# Shaping a minibinder against the sulfurtransferase TusA

A cysteine, set in a loop between a leucine and a proline, marks the binding site on TusA, a sulfurtransferase from Alphaproteobacteria. The helices around this loop offer a mixture of hydrophobic and charged side chains to a helical minibinder of 93 residues.

Target sequence: MWTKCNIAASSSDMEHDDTLDAVGLLCPLPVLKARKRLKSLQTGQVLRMVASDPAAQIDVPHFCTEADHTFLGTDESDENTVYYIQKN

Starting binder sequence: QSEEDAEKVISQFILKRRRKFYRRMLKKDPKKMAKYIKKMFKQHAENPDELIKYFKEQFKKKISDNKEELVEEFKEIANMSDEDVIKILRKVL

Predicted complex (target, then binder):
Amino acid sequence: MWTKCNIAASSSDMEHDDTLDAVGLLCPLPVLKARKRLKSLQTGQVLRMVASDPAAQIDVPHFCTEADHTFLGTDESDENTVYYIQKN
Amino acid sequence: QSEEDAEKVISQFILKRRRKFYRRMLKKDPKKMAKYIKKMFKQHAENPDELIKYFKEQFKKKISDNKEELVEEFKEIANMSDEDVIKILRKVL
């Protein structure tokens, strides 16, 4: 069973320029905080956001489409998901 | 009347894109879903200005301009029994 090797890789495997802790916040709060933080970043920079709300997996890609940012992907753990968002 | 107000607010503040996910949560573990909803509305009551603006943008229809009334309804929902919340969720989802 080969489901774990790349999952064990930390979030440091994907480059990022800033981090946002949204653990405990329920939607839409993680996306609202991400929107605010991305305003302070430069085009091309990557925001790493950690969220515990499972509904963020729906809201984050939708936000990226609406705000014209690039959703790069996620890293999931047992309780949290890490989201990588590239500012455009 | 209070339960009718809660039903209206819960229905208004659930985004359409989340409905399938919420139905699955409700089916799998109704009590967990009720606690999730109550926690969500507690956080809504703590952050009312930005949240109300966001939901007005998302729904493209009129939501009450009476912030104080909405905050009181968010708080009421957060303090409801799990059973009453489950009843409402089965009705609106």

All structures and binding effects here are model predictions, and experiments might show something different. Each round makes one substitution in the current lead, meaning the best binder so far, and is judged against it.

## Round 1: Arg17→Leu

With Arg17→Leu, predicted affinity is lower, and the starting design remains the lead. In binder helix 2, the arginine lies against target Ile58 and His62 and forms a salt bridge with target Asp59. Leucine keeps only the His62 contact, and a separate bridge from binder Glu57 to target Arg35 also disappears. The combined loss of packing and charge pairing may account for the decline.

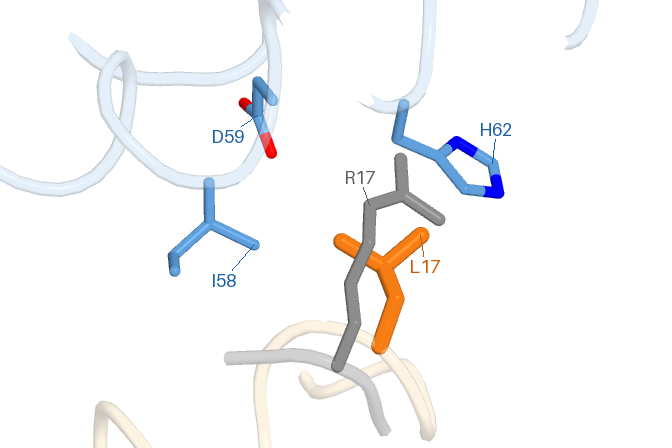
Arg17→Leu beside target Ile58, Asp59 and His62, with the old side chain in gray, the new one in orange and target residues in blue. Throughout, dashed lines are the polar contacts of just the one model drawn; the discussion ignores those that don't recur across predictions.

## Round 2: Arg18→His

Arg18→His is predicted to stabilize the complex, and the variant becomes the current lead. This helix 2 arginine touches target Cys27 and pairs with target Asp59. Histidine keeps the cysteine contact, replaces the salt bridge with a hydrogen bond and also meets target Ala55 and Ile58. Its compact, polar ring plausibly suits a spot where an acid adjoins nonpolar surface. Elsewhere, binder Glu50 gains a bridge to target Lys36, while binder Glu57 loses its bridge to target Arg35.

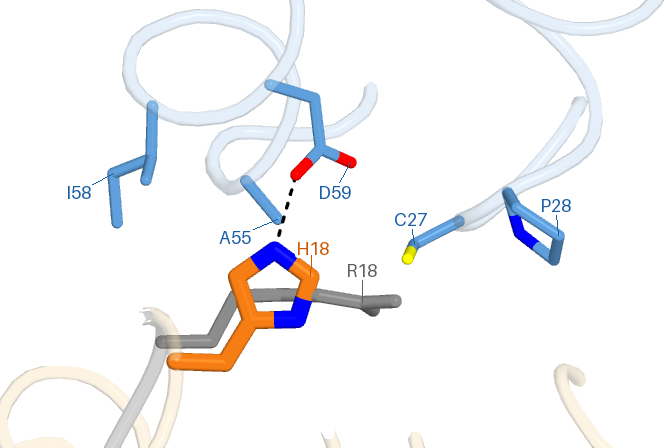
Arg18→His among target Cys27, Pro28, Ala55, Ile58 and Asp59.

## Round 3: Asn47→Tyr

Predicted binding is essentially unchanged by Asn47→Tyr, so the lead stays as it is. The asparagine, in a binder loop, rests on target Leu29, and tyrosine extends to target Lys33 as well. Losses elsewhere may offset this, as binder His18 parts from target Cys27 and binder Met40 from target Leu26.

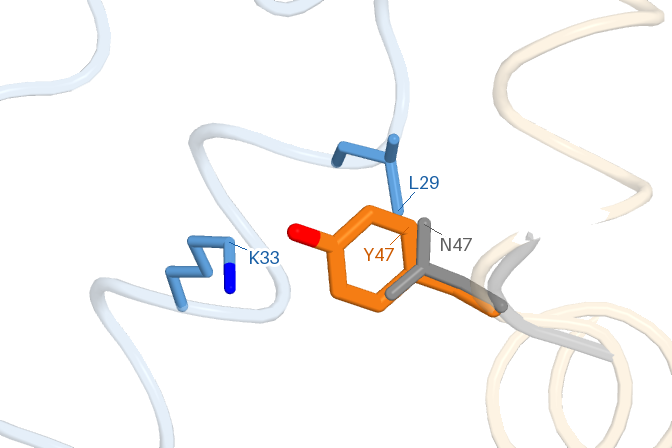
Asn47→Tyr near target Leu29 and Lys33.

## Round 4: Arg17→Leu

Arg17→Leu, now made alongside binder His18, is predicted to be tolerated but is not adopted. The salt bridge to target Asp59 is again lost, yet this time leucine touches both target Ile58 and His62. Binder His18 loses contact with target Ala55, and binder Glu50 its bridge to target Lys36. The retained Ile58 packing may explain the contrast with round 1, a reminder that a substitution's effect can depend on its neighbors.

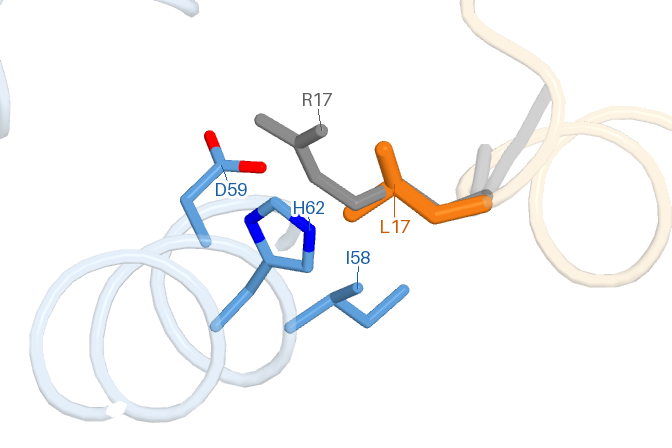
Arg17→Leu with target Ile58, Asp59 and His62.

## Round 5: Glu50→Ile

Glu50→Ile leaves predicted affinity about the same, and the lead keeps glutamate. In binder helix 4, a salt bridge and packing with target Lys36 give way to a hydrophobic contact with target Leu32, while binder Phe55 loses touch with target Pro28. The exchange appears roughly even.

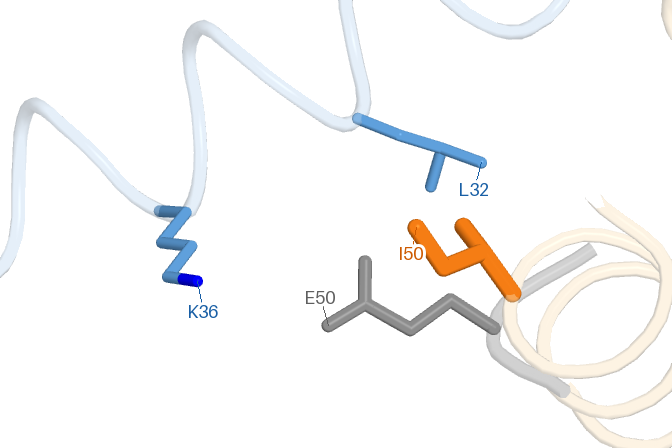
Glu50→Ile beside target Leu32 and Lys36.

## Round 6: Arg17→Lys

Arg17→Lys is predicted to be tolerated, without displacing the lead. Lysine also carries a positive charge on a long stem, and it reproduces both the packing against target Ile58 and His62 and the bridge to target Asp59. Binder His18 loses its contact with target Ala55 at no evident cost.

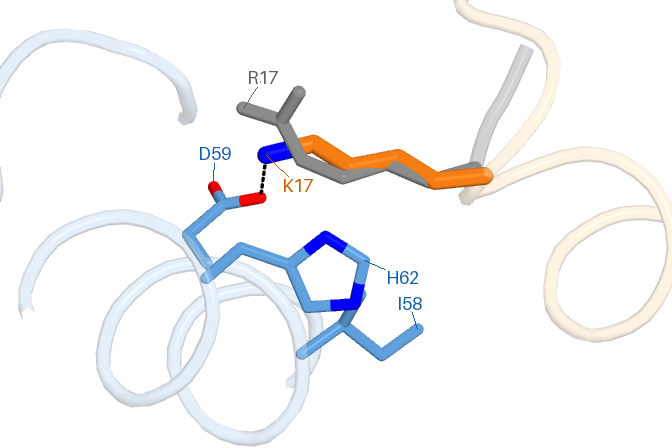
Arg17→Lys next to target Ile58, Asp59 and His62.

## Round 7: Phe21→Tyr

Phe21→Tyr makes little difference to predicted binding and is set aside. From binder helix 2, phenylalanine covers a nonpolar patch formed by target Pro54, Ala55 and Ile58. Tyrosine keeps Ala55 and Ile58 but misses the proline, so either ring seems to serve about equally despite the altered fit.

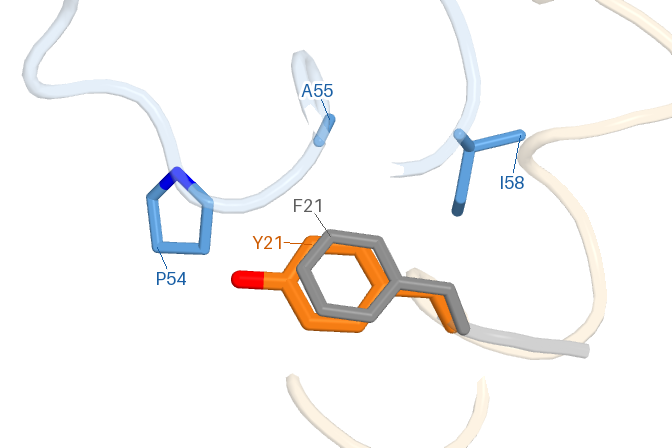
Phe21→Tyr at target Pro54, Ala55 and Ile58.

## Round 8: Phe21→Leu

Predicted affinity is higher with Phe21→Leu, which joins His18 in the current lead. Leucine touches target Pro54, Ala55 and Ile58 just as phenylalanine does, but its neighbors gain contacts. Binder Met25 and Tyr36 now reach target Pro54, and binder His18 settles against target Asp59, although the bridge from binder Glu50 to target Lys36 is lost. A reasonable inference is that removing the broad, rigid ring lets the surrounding side chains close in.

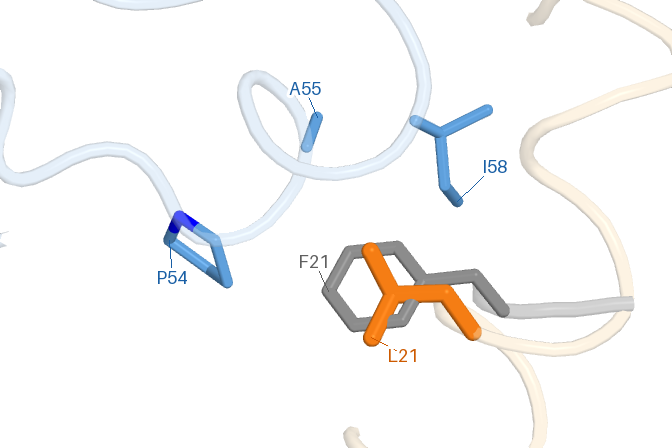
Phe21→Leu at target Pro54, Ala55 and Ile58.

## Round 9: Asn47→Phe

With Asn47→Phe, predicted binding is effectively unchanged, and asparagine stays. Both side chains rest on target Leu29, so the more hydrophobic ring finds no new partner. Binder Glu57 regains its bridge to target Arg35 without a net benefit.

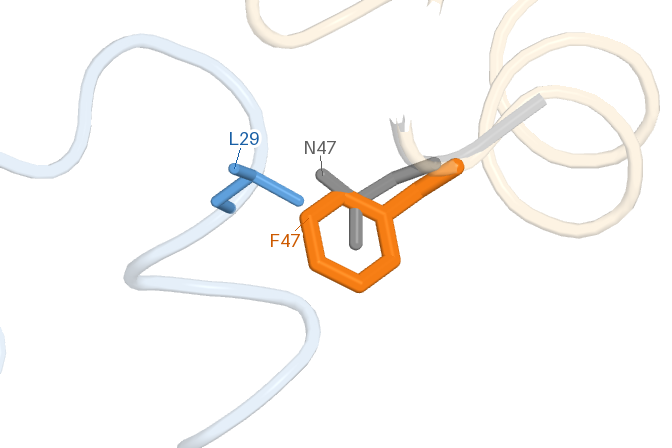
Asn47→Phe beside target Leu29.

## Round 10: Leu21→His

Leu21→His is predicted to destabilize the complex, so leucine is retained. Histidine keeps target Ala55 and Ile58 but loses target Pro54, as do binder Met25 and Tyr36. Binder Met40 also separates from target Leu26. A polar ring is probably a poor match for this nonpolar patch, and it appears to undo the close packing around leucine.

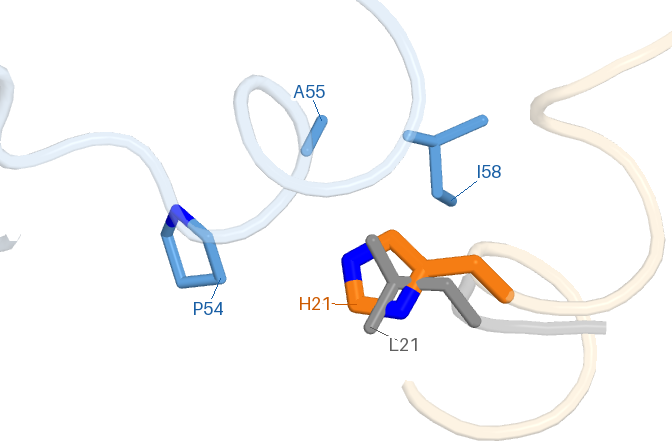
Leu21→His at target Pro54, Ala55 and Ile58.

## Round 11: Phe55→Tyr

Phe55→Tyr is predicted to be tolerated and leaves the lead in place. Either ring, projecting from binder helix 4, lies against target Pro28, and the added hydroxyl finds no hydrogen bond with the target. The bridge from binder Glu57 to target Arg35 appears again, still with no clear gain.

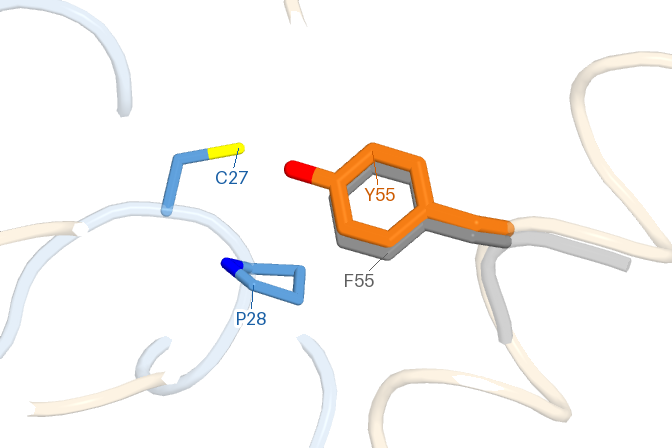
Phe55→Tyr near target Cys27 and Pro28.

## Round 12: Leu51→Val

Predicted binding is improved by Leu51→Val, which is carried forward with His18 and Leu21. The shorter valine preserves leucine's contact with target Pro28. Farther along helix 4, binder Glu57 bridges to target Arg35 and binder Gln58 hydrogen bonds to target Glu66. Less bulk over the proline may let the helix sit more comfortably. The salt bridge alone is an unlikely cause, since it brings no advantage in rounds 9 and 11.

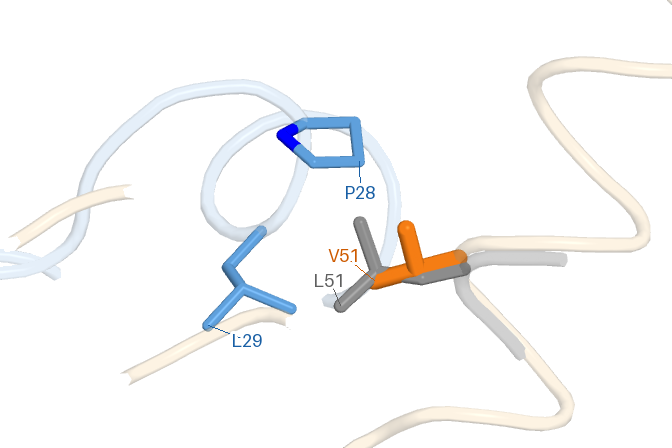
Leu51→Val beside target Pro28 and Leu29.

## Round 13: Leu21→Met

After Leu21→Met, predicted affinity is about level, and the lead keeps leucine. Methionine covers the same patch of target Pro54, Ala55 and Ile58. Together with the earlier variants, this suggests a preference for a hydrophobic side chain without a ring.

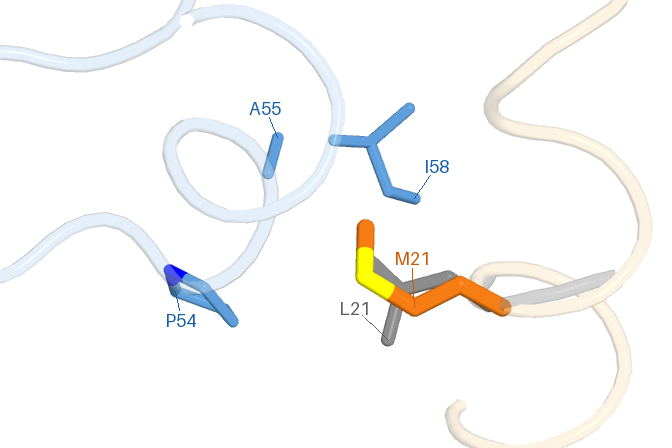
Leu21→Met at target Pro54, Ala55 and Ile58.

## Round 14: Glu69→Val

Glu69→Val has no appreciable effect on predicted binding and is not kept. Neither residue makes a lasting contact with the target from this position in binder helix 5. A hydrogen bond that the current lead makes between binder Arg17 and target His62 drops out, with no apparent penalty.

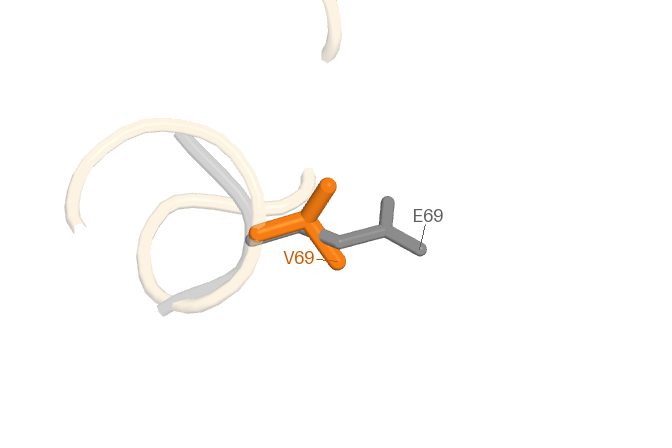
Glu69→Val, with no target residue near enough to be drawn.

## Round 15: Glu57→Asp

Glu57→Asp is predicted to be tolerated, and the lead is unaltered. Aspartate keeps the negative charge in binder helix 4 but is one methylene shorter, and the bridge to target Arg35 is lost. The hydrogen bond from binder Arg17 to target His62 goes too, so both interactions appear dispensable here.

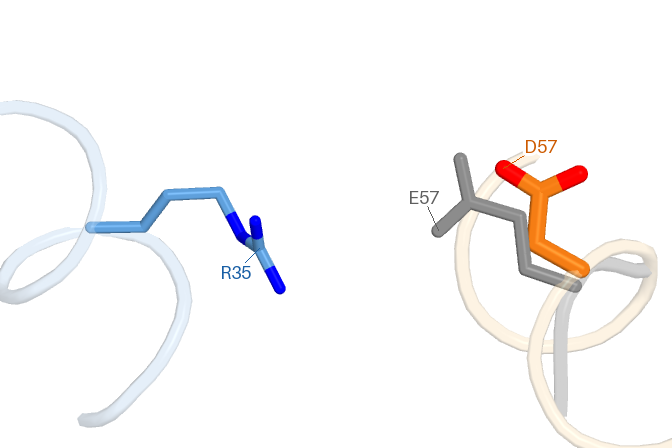
Glu57→Asp near target Arg35.

## Round 16: Asn47→Phe

Asn47→Phe, now tried in the lead containing Val51, again leaves predicted binding much the same and is not adopted. Target Leu29 remains the only partner of either side chain. This binder loop seems to gain little from aromatic bulk.

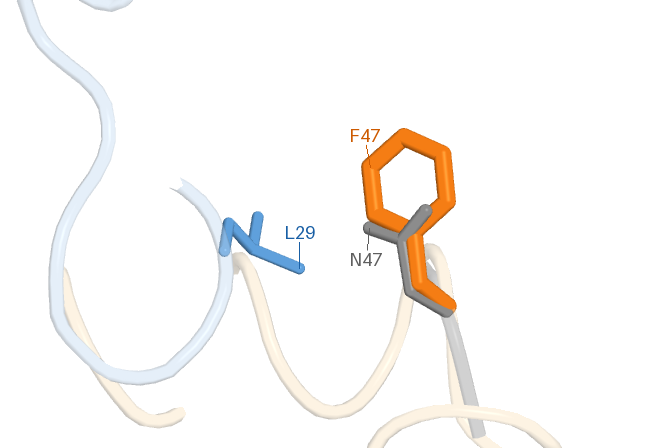
Asn47→Phe with target Leu29.

## Round 17: Met25→Phe

Predicted affinity holds steady with Met25→Phe, so methionine stays. Both residues reach target Pro54 from binder helix 2, but with phenylalanine present, binder Leu21 no longer touches that proline. The ring may simply take over surface that its neighbor already covers.

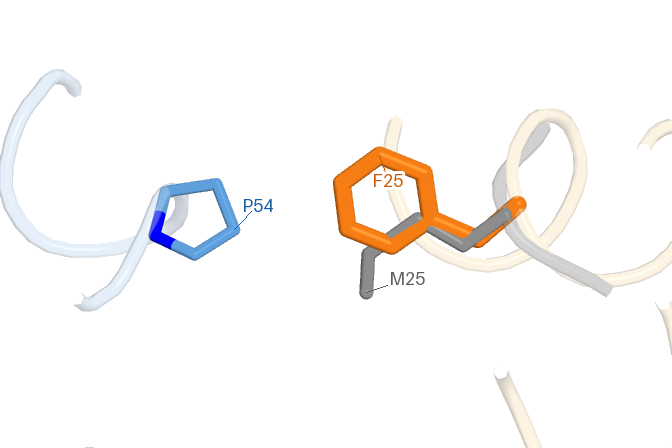
Met25→Phe beside target Pro54.

## Round 18: Leu15→Ile

Leu15→Ile is predicted to be neutral and is not carried forward. From a binder loop, leucine only grazes target Cys27 and Asp59, and isoleucine brushes Cys27 alone. The hydrogen bonds from binder Arg17 to target His62 and from binder Gln58 to target Glu66 both vanish, suggesting that neither is decisive.

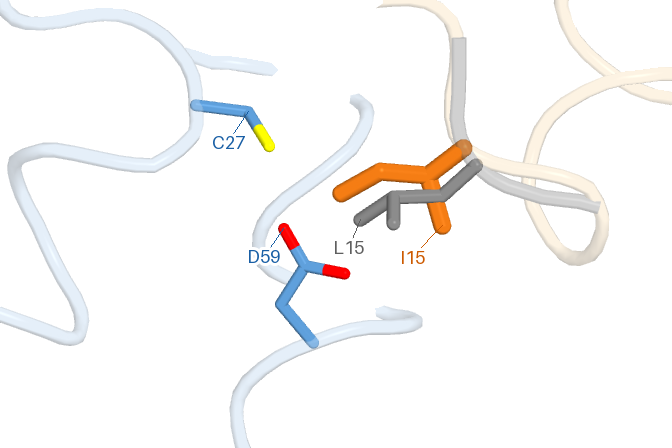
Leu15→Ile near target Cys27 and Asp59.

## Round 19: Lys16→Glu

With Lys16→Glu, predicted binding is practically unchanged, and the lead stands. Neither side chain engages the target consistently from this helix 2 position, which probably explains why its charge can be reversed. Binder Arg17 once more loses its hydrogen bond to target His62.

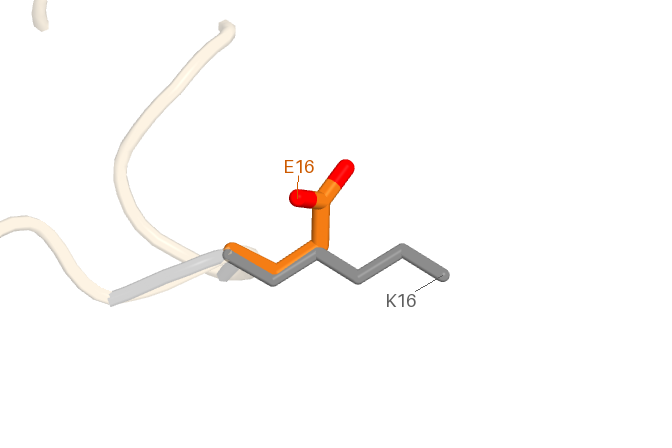
Lys16→Glu, with no target residue close enough to be shown.

## The design with Arg18→His/Phe21→Leu/Leu51→Val

The best design overall carries Arg18→His/Phe21→Leu/Leu51→Val. Its predicted binding is greatly improved over the start, and its interface is modelled with confidence.

Final binder sequence: QSEEDAEKVISQFILKRHRKLYRRMLKKDPKKMAKYIKKMFKQHAENPDEVIKYFKEQFKKKISDNKEELVEEFKEIANMSDEDVIKILRKVL

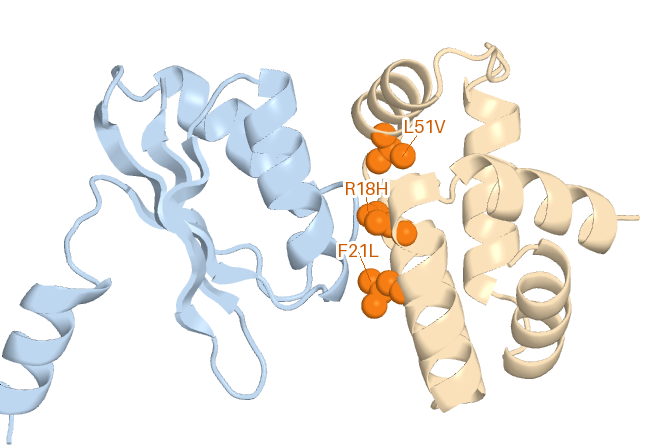
The whole final complex, with the target in pale blue, the binder in pale orange and the side chains of Arg18→His/Phe21→Leu/Leu51→Val as orange spheres.

## What TusA wants from a binder

Along the target helix running from Pro54 to His62, the predictions favor compact side chains that leave room for their neighbors. Histidine suits binder position 18, where it combines packing with a hydrogen bond to target Asp59. Binder position 21 does best with leucine or methionine, flanked by a hydrophobic residue at 25. Arginine or lysine at binder position 17 supplies both packing and a salt bridge.

Over target Pro28, the predictions favor valine above leucine at binder position 51 and accept phenylalanine or tyrosine at 55, with binder Tyr54 alongside. Binder Lys39, Gln43 and His44 hydrogen bond to the backbone of the target's cysteine loop. Binder Tyr36 and Met40 cover target Leu26, and the tyrosine also bonds to target Asp53. These helix 3 residues and Tyr54 are never varied, so their importance is inferred from the modelled structure alone.

The predictions argue against histidine at binder position 21, and they make leucine at 17 a risk, since it is damaging in one background and merely neutral in another. They give no net reward for aromatic bulk at binder positions 25 and 47, or for the outlying salt bridges taken alone. Each substitution predicted to be advantageous makes an interface side chain smaller while preserving its packing partners, which suggests that this site values close fit above size.